# A nanobody against ribosomal protein uL24

The surface this nanobody covers on uL24, a large ribosomal subunit protein from Thermoanaerobacter pseudethanolicus, lies near the C terminus. It combines hydrophobic and charged side chains on strands with largely polar loops.

Target sequence: MAQNKLHVKKGDMVVVISGKDKGKKGKVLQAFPKEGKVIVEGVNIVTKHRKATSPQKPGGIIHQEAPIYSSKVMLYCENCGRGVRYGVKVLENGEKIRYCKRCNETL

Starting nanobody: QVQLVETGGGLVQPGGSLRLSCTASGFTVSTYLMTWYRQAPGKQRELVAVIAARSGKTNYTDSVRGRFTISRDNTKNMVYLQMNSLKPEDTAVYYCNVDISDSWGQGTQVTVSS

Computed backbone of the complex, before any changes:
Amino acid sequence: MAQNKLHVKKGDMVVVISGKDKGKKGKVLQAFPKEGKVIVEGVNIVTKHRKATSPQKPGGIIHQEAPIYSSKVMLYCENCGRGVRYGVKVLENGEKIRYCKRCNETL
Amino acid sequence: QVQLVETGGGLVQPGGSLRLSCTASGFTVSTYLMTWYRQAPGKQRELVAVIAARSGKTNYTDSVRGRFTISRDNTKNMVYLQMNSLKPEDTAVYYCNVDISDSWGQGTQVTVSS
């Protein structure tokens, strides 16, 4: 199956550029290329109500990250201290080198 | 005005060494990603080596890894490619490049012949 590629991947440091979490920085915890979404550490925290199942297992409120559209994040460049666009150089074996287009550091 | 001038090419026997120089003007080499490419007759230009701006971290194409070293001299605003253990397949015109200009210089011819 063909798979859409996202501009960020699991493990990348990203910054949110729009919406309620604008300005927050976090690592990509999971990517969903087919849906165009990512889960970012500390971003889009939602409240879930866990139902009580017994007296020994009371329900409660939990907080966890929910997916956001990948278009809401940019790759974060530590040297620049901001979200950046990146370029790619391709080696003969197909290996790709990402680099920050603002400061030209490898990412 | 951005300019890149490559020098240091020549004719060398297999196993020999050459040091290529890239003189840059119009920008500071240490603040940009600098690259070396090469183009053999009848082939497409291929990436050889990369040096990152701030860190100076280097990357190489597999065919030259361990033999070529990219470096820079920030006081002279120059980028170098030290080529050791040269092979006939290294024969090409070598170009340095920076992504702030779409133009290429004349390059410098490296010929490795037995």

Both chains are numbered sequentially, without an antibody numbering scheme. All structures and binding outcomes here come from computation, not measurement.

The target's strands present K89, L91, I97 and Y99, and its loops supply N79, E92, N93 and the stretch from C103 to T106. The nanobody's CDR2 lies along that stretch, CDR1 and CDR3 meet K89 and Y99, and the framework reaches E92. Each mutant is compared with the template, the best design so far.

## D99N

D99N in CDR3 gives a better predicted binder. The aspartate forms a salt bridge with target K89 and a hydrogen bond to target Y99. Asparagine gives up both, packing against Y99 and hydrogen-bonding to target N104. An amide can donate as well as accept hydrogen bonds, which may suit this spot better than a charge. The mutant becomes the template.

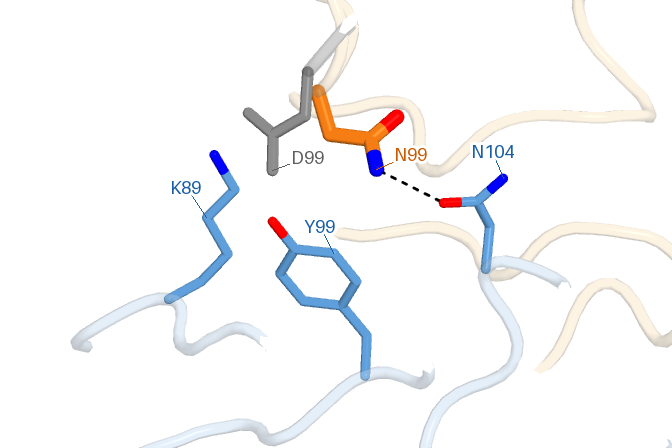
D99N beside target K89, Y99 and N104, with the old side chain gray, the new one orange and target residues blue. Here and below, any dashes link polar atoms that lie close in one sampled model; only those that persist from model to model count as bonds in the text.

## T31S, L33F and N59A

With T31S and L33F in CDR1 and N59A in CDR2, the nanobody is predicted to bind much more weakly. In the template, the T31 backbone hydrogen-bonds to target N104, L33 rests on target K89 and Y99, and N59 touches target I97. The mutant has no reliable placement, and this comparison alone cannot apportion the loss.

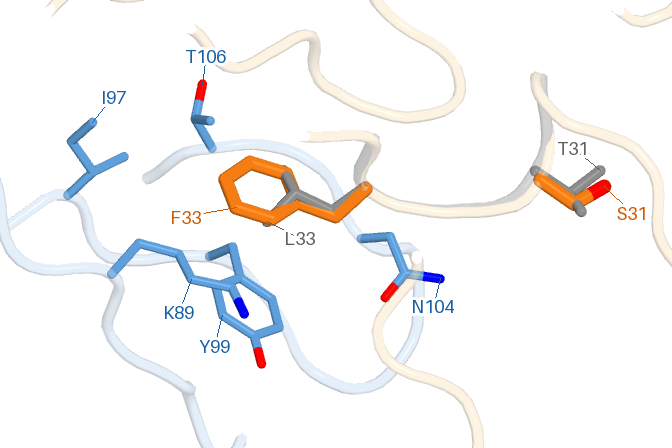
L33F and T31S, laid onto the template's pose, near target K89, Y99 and N104.

## L33M

L33M makes a far poorer predicted binder, with no dependable pose. Methionine is also hydrophobic, but it is longer and unbranched, so leucine's fit against target K89 and Y99 probably depends on shape.

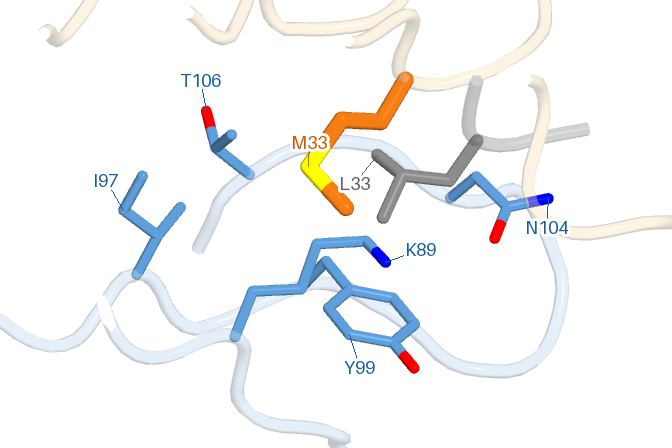
L33M with target K89, I97, Y99, N104 and T106.

## L33F

L33F alone is predicted to bind much more weakly, again without a settled pose. The rigid ring may not fit where leucine meets target K89 and Y99. This substitution could by itself account for the triple mutant's loss.

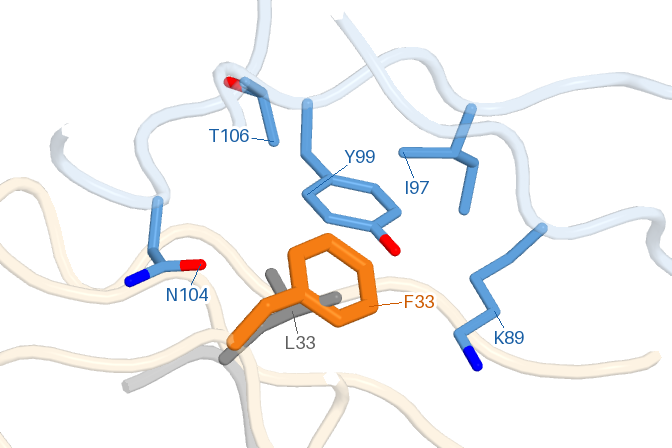
L33F with target K89, I97, Y99, N104 and T106.

## A53K

A53K in CDR2 yields a much poorer predicted binder. Alanine packs against target N104, and the two backbones share a hydrogen bond. Such a close approach may leave no room for lysine, and the mutant cannot be placed with confidence.

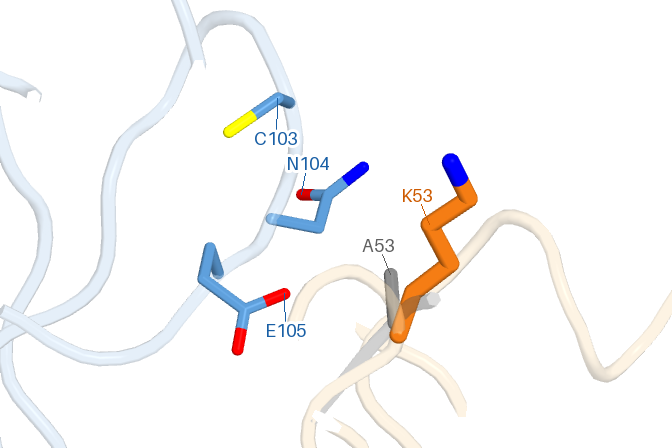
A53K, laid onto the template's pose, beside target C103, N104 and E105.

## N59H

The N59H mutant is predicted to bind more tightly. Asparagine at this CDR2 position packs only on target I97. Histidine keeps that contact and adds both packing and a hydrogen bond with target T106. Its flat, polar ring seems well suited to bridging a hydrocarbon side chain and a hydroxyl-bearing one. H59 joins N99 in the template.

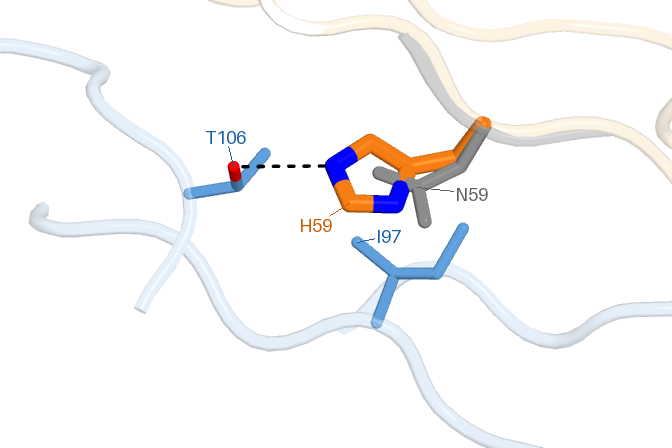
N59H with target I97 and T106.

## L33T, A53Y and H59N

Together, L33T, A53Y and H59N give a far poorer predicted binder with no credible pose. They shorten the side chain on target K89 and Y99, put a large ring beside N104, and remove the histidine that reaches T106. Their effects cannot be separated, although earlier designs hold a pose with asparagine at 59.

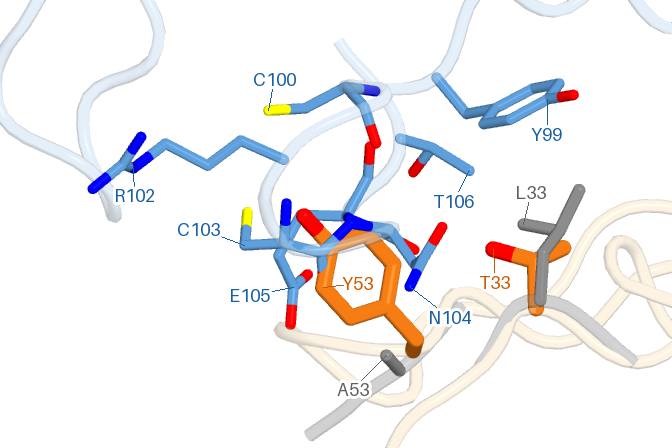
A53Y and L33T, laid onto the template's pose, near target Y99, C103, N104 and T106.

## A53L

With A53L, the nanobody is predicted to bind much more weakly, and its placement is uncertain. Leucine is uncharged yet fares like lysine, which points to bulk as the difficulty where alanine nestles against target N104.

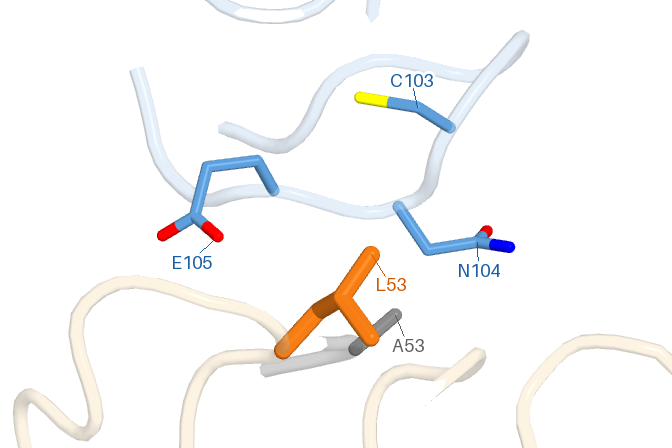
A53L beside target C103, N104 and E105.

## Y32I

Y32I in CDR1 is a much poorer predicted binder. The tyrosine only grazes target N104, so its contacts do not explain why the mutant lacks a reliable pose.

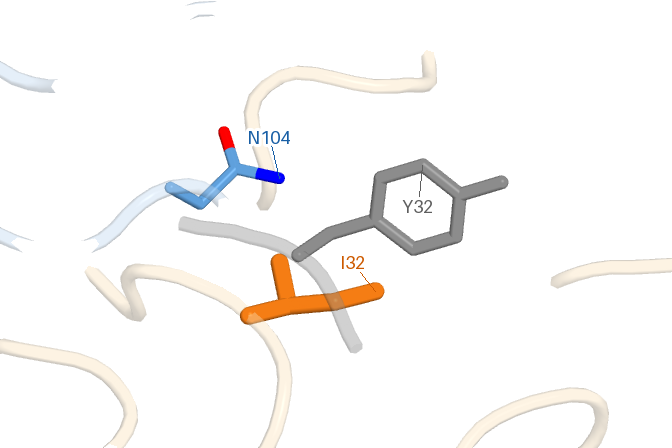
Y32I near target N104.

## R54I

R54I in CDR2 leaves predicted binding about the same. Arginine only brushes target N79 and E105, whereas isoleucine packs on E105 and makes a backbone hydrogen bond to it. The positive charge appears dispensable despite the nearby glutamate. The template keeps R54.

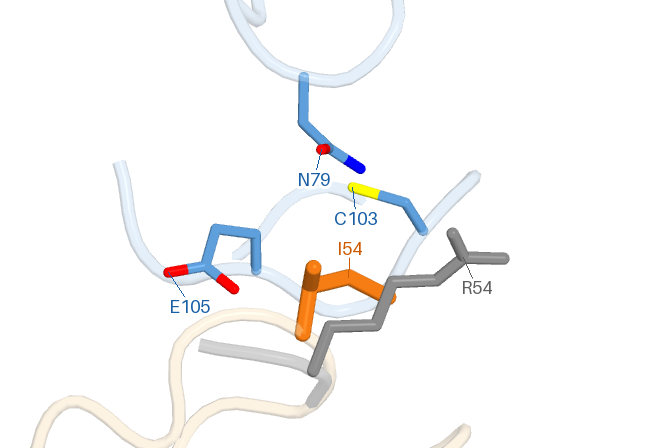
R54I with target N79, C103 and E105.

## N99S

The N99S mutant is predicted to bind about as tightly as the template. Like asparagine, serine packs on target Y99 and hydrogen-bonds to N104, while the CDR1 contacts with N104 shift from T31 to Y32 and L33. Either small, neutral polar group seems to serve, and N99 stays.

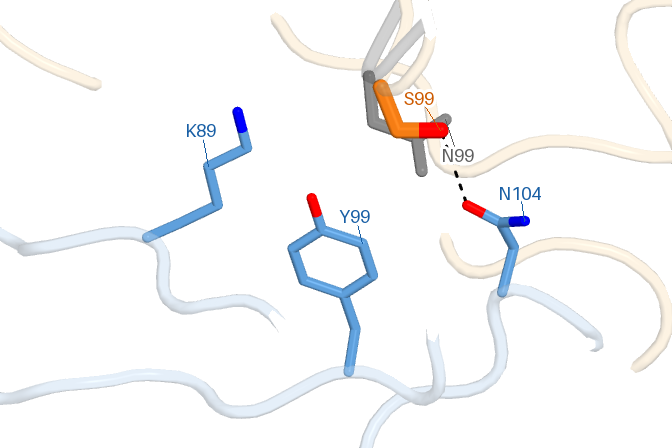
N99S with target K89, Y99 and N104.

## A53E

A53E is predicted to bind far more weakly and finds no convincing pose. Positive, hydrophobic and negative replacements have now all fared badly, strengthening the inference that alanine's small size permits the backbone pairing with target N104.

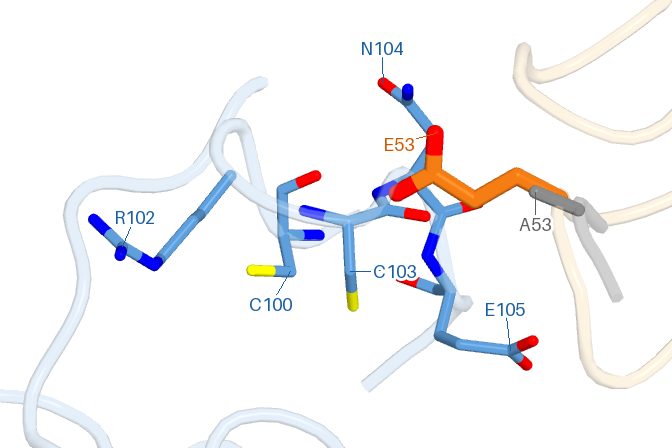
A53E, laid onto the template's pose, near target R102, C103, N104 and E105.

## N99R

N99R produces a much poorer predicted binder. Arginine retains the contacts with target Y99 and N104 and even adds a hydrogen bond to the backbone of target K101, so the contacts do not account for the loss. A long cation may be costly among the target's lysines.

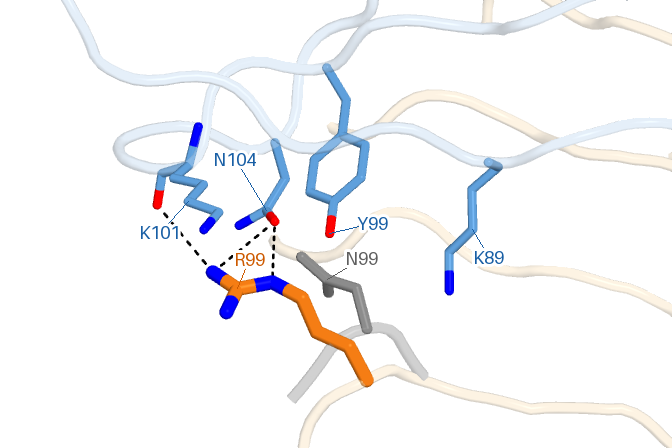
N99R with target K89, Y99, K101 and N104.

## Y32K

The Y32K mutant is predicted to bind more weakly. Lysine, like tyrosine, makes only glancing contact with target N104, leaving the cause unclear.

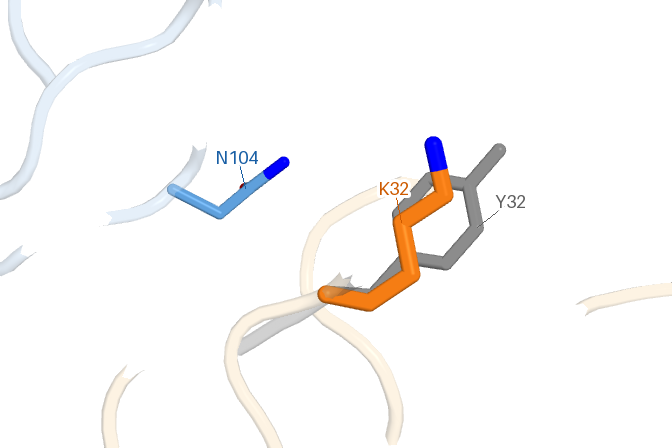
Y32K near target N104.

## A52T

A52T in CDR2 makes a far poorer predicted binder that cannot be reliably positioned. Alanine lies against target E105 and T106. Threonine's added methyl and hydroxyl groups may be enough to push the two loops apart.

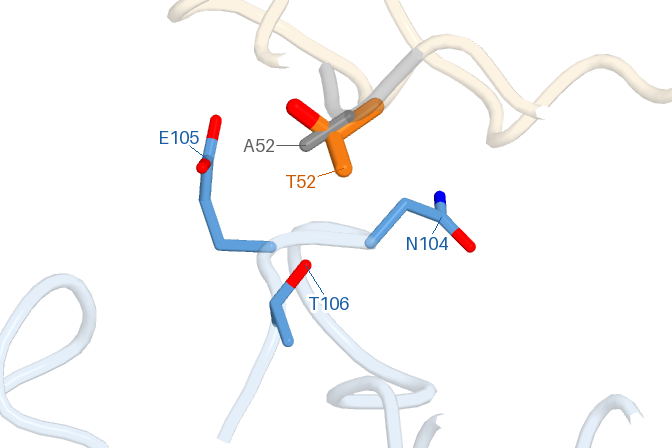
A52T beside target N104, E105 and T106.

## L33I

L33I is a poorer predicted binder, though the loss is smaller than with methionine or phenylalanine. Isoleucine keeps the packing on target Y99 but trades K89 for N104. Since it is an isomer of leucine, the position of the branch seems to matter.

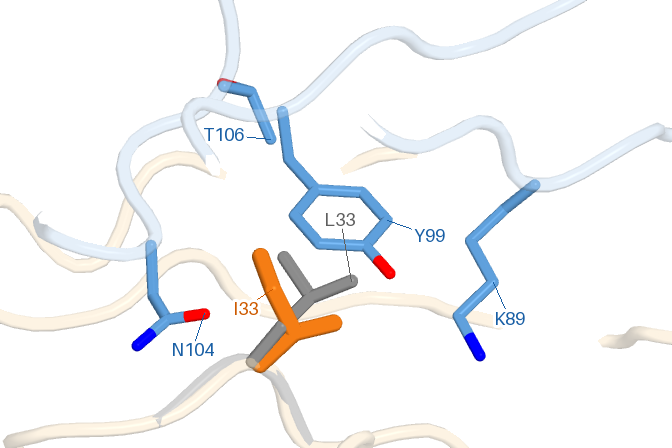
L33I with target K89, Y99, N104 and T106.

## T31D, T35M and R54I

Combining T31D and T35M in CDR1 with R54I gives a mutant predicted to bind more tightly. D31 preserves threonine's backbone hydrogen bond to target N104. M35 packs on target K89, with which T35 has no steady contact, and its long nonpolar side chain plausibly suits the lysine's hydrocarbon stem. I54, replacing a loosely engaged arginine, packs on target N79 and C103 and makes a backbone hydrogen bond to E105.

The framework contacts with target E92 also change: R38 gains a salt bridge and L47 a backbone hydrogen bond, while T61 loses a hydrogen bond. R54I alone makes little difference and the other two are not tried singly, so no one substitution can be credited. All three enter the template.

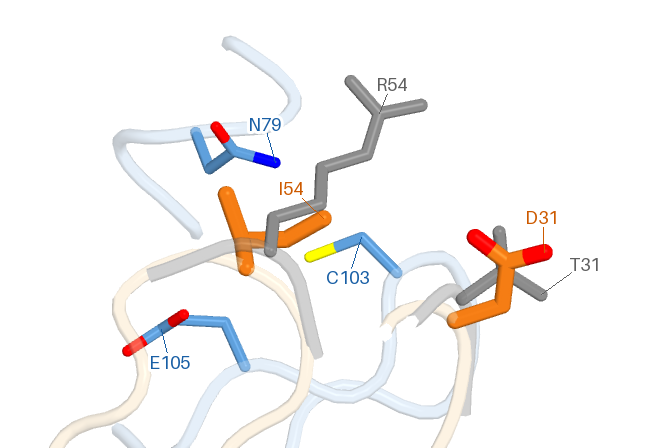
R54I and T31D with target N79, C103 and E105.

## Y32V

On this template, Y32V leaves predicted binding essentially unchanged. Valine, like tyrosine, scarcely reaches target N104. The ring is apparently not essential here, but the contacts do not explain the contrast with isoleucine, which was tried on an earlier template. Y32 stays.

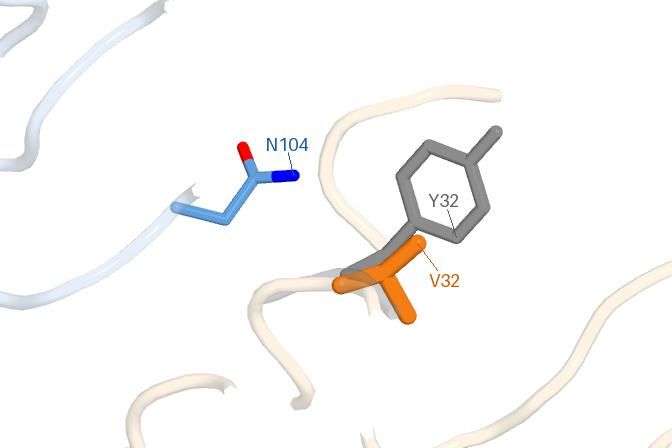
Y32V near target N104.

## What the target asks of a binder

The best design carries T31D, T35M, R54I, N59H and D99N. It is predicted to bind much more tightly than the starting nanobody, with a modelled interface of moderate confidence.

Its sequence: QVQLVETGGGLVQPGGSLRLSCTASGFTVSDYLMMWYRQAPGKQRELVAVIAAISGKTHYTDSVRGRFTISRDNTKNMVYLQMNSLKPEDTAVYYCNVNISDSWGQGTQVTVSS

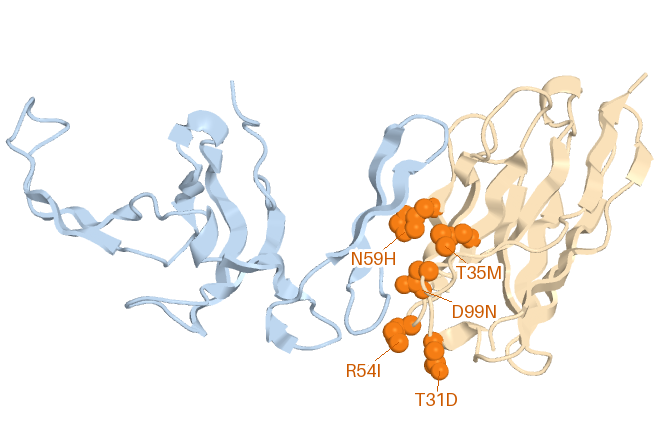
The whole final complex, with the target pale blue, the nanobody pale orange and side chains that differ from the start as orange spheres.

The predictions favor a close fit along target N104 to T106, with alanine at nanobody positions 52 and 53 and hydrogen bonds from the CDR2 backbone. They favor leucine at 33 against target K89 and Y99, histidine at 59 spanning I97 and T106, and a small, neutral polar side chain at 99 that reaches N104.

D31, M35 and I54 are supported as a group. Framework L47 covers target K89 to L91, and R38 and R65 pair with target E92 and E95, although none of these framework positions is varied.

The changes to avoid, according to the predictions, are larger side chains at 52 or 53, even close relatives of leucine at 33, a charge at 99 (especially arginine), and isoleucine or lysine at 32.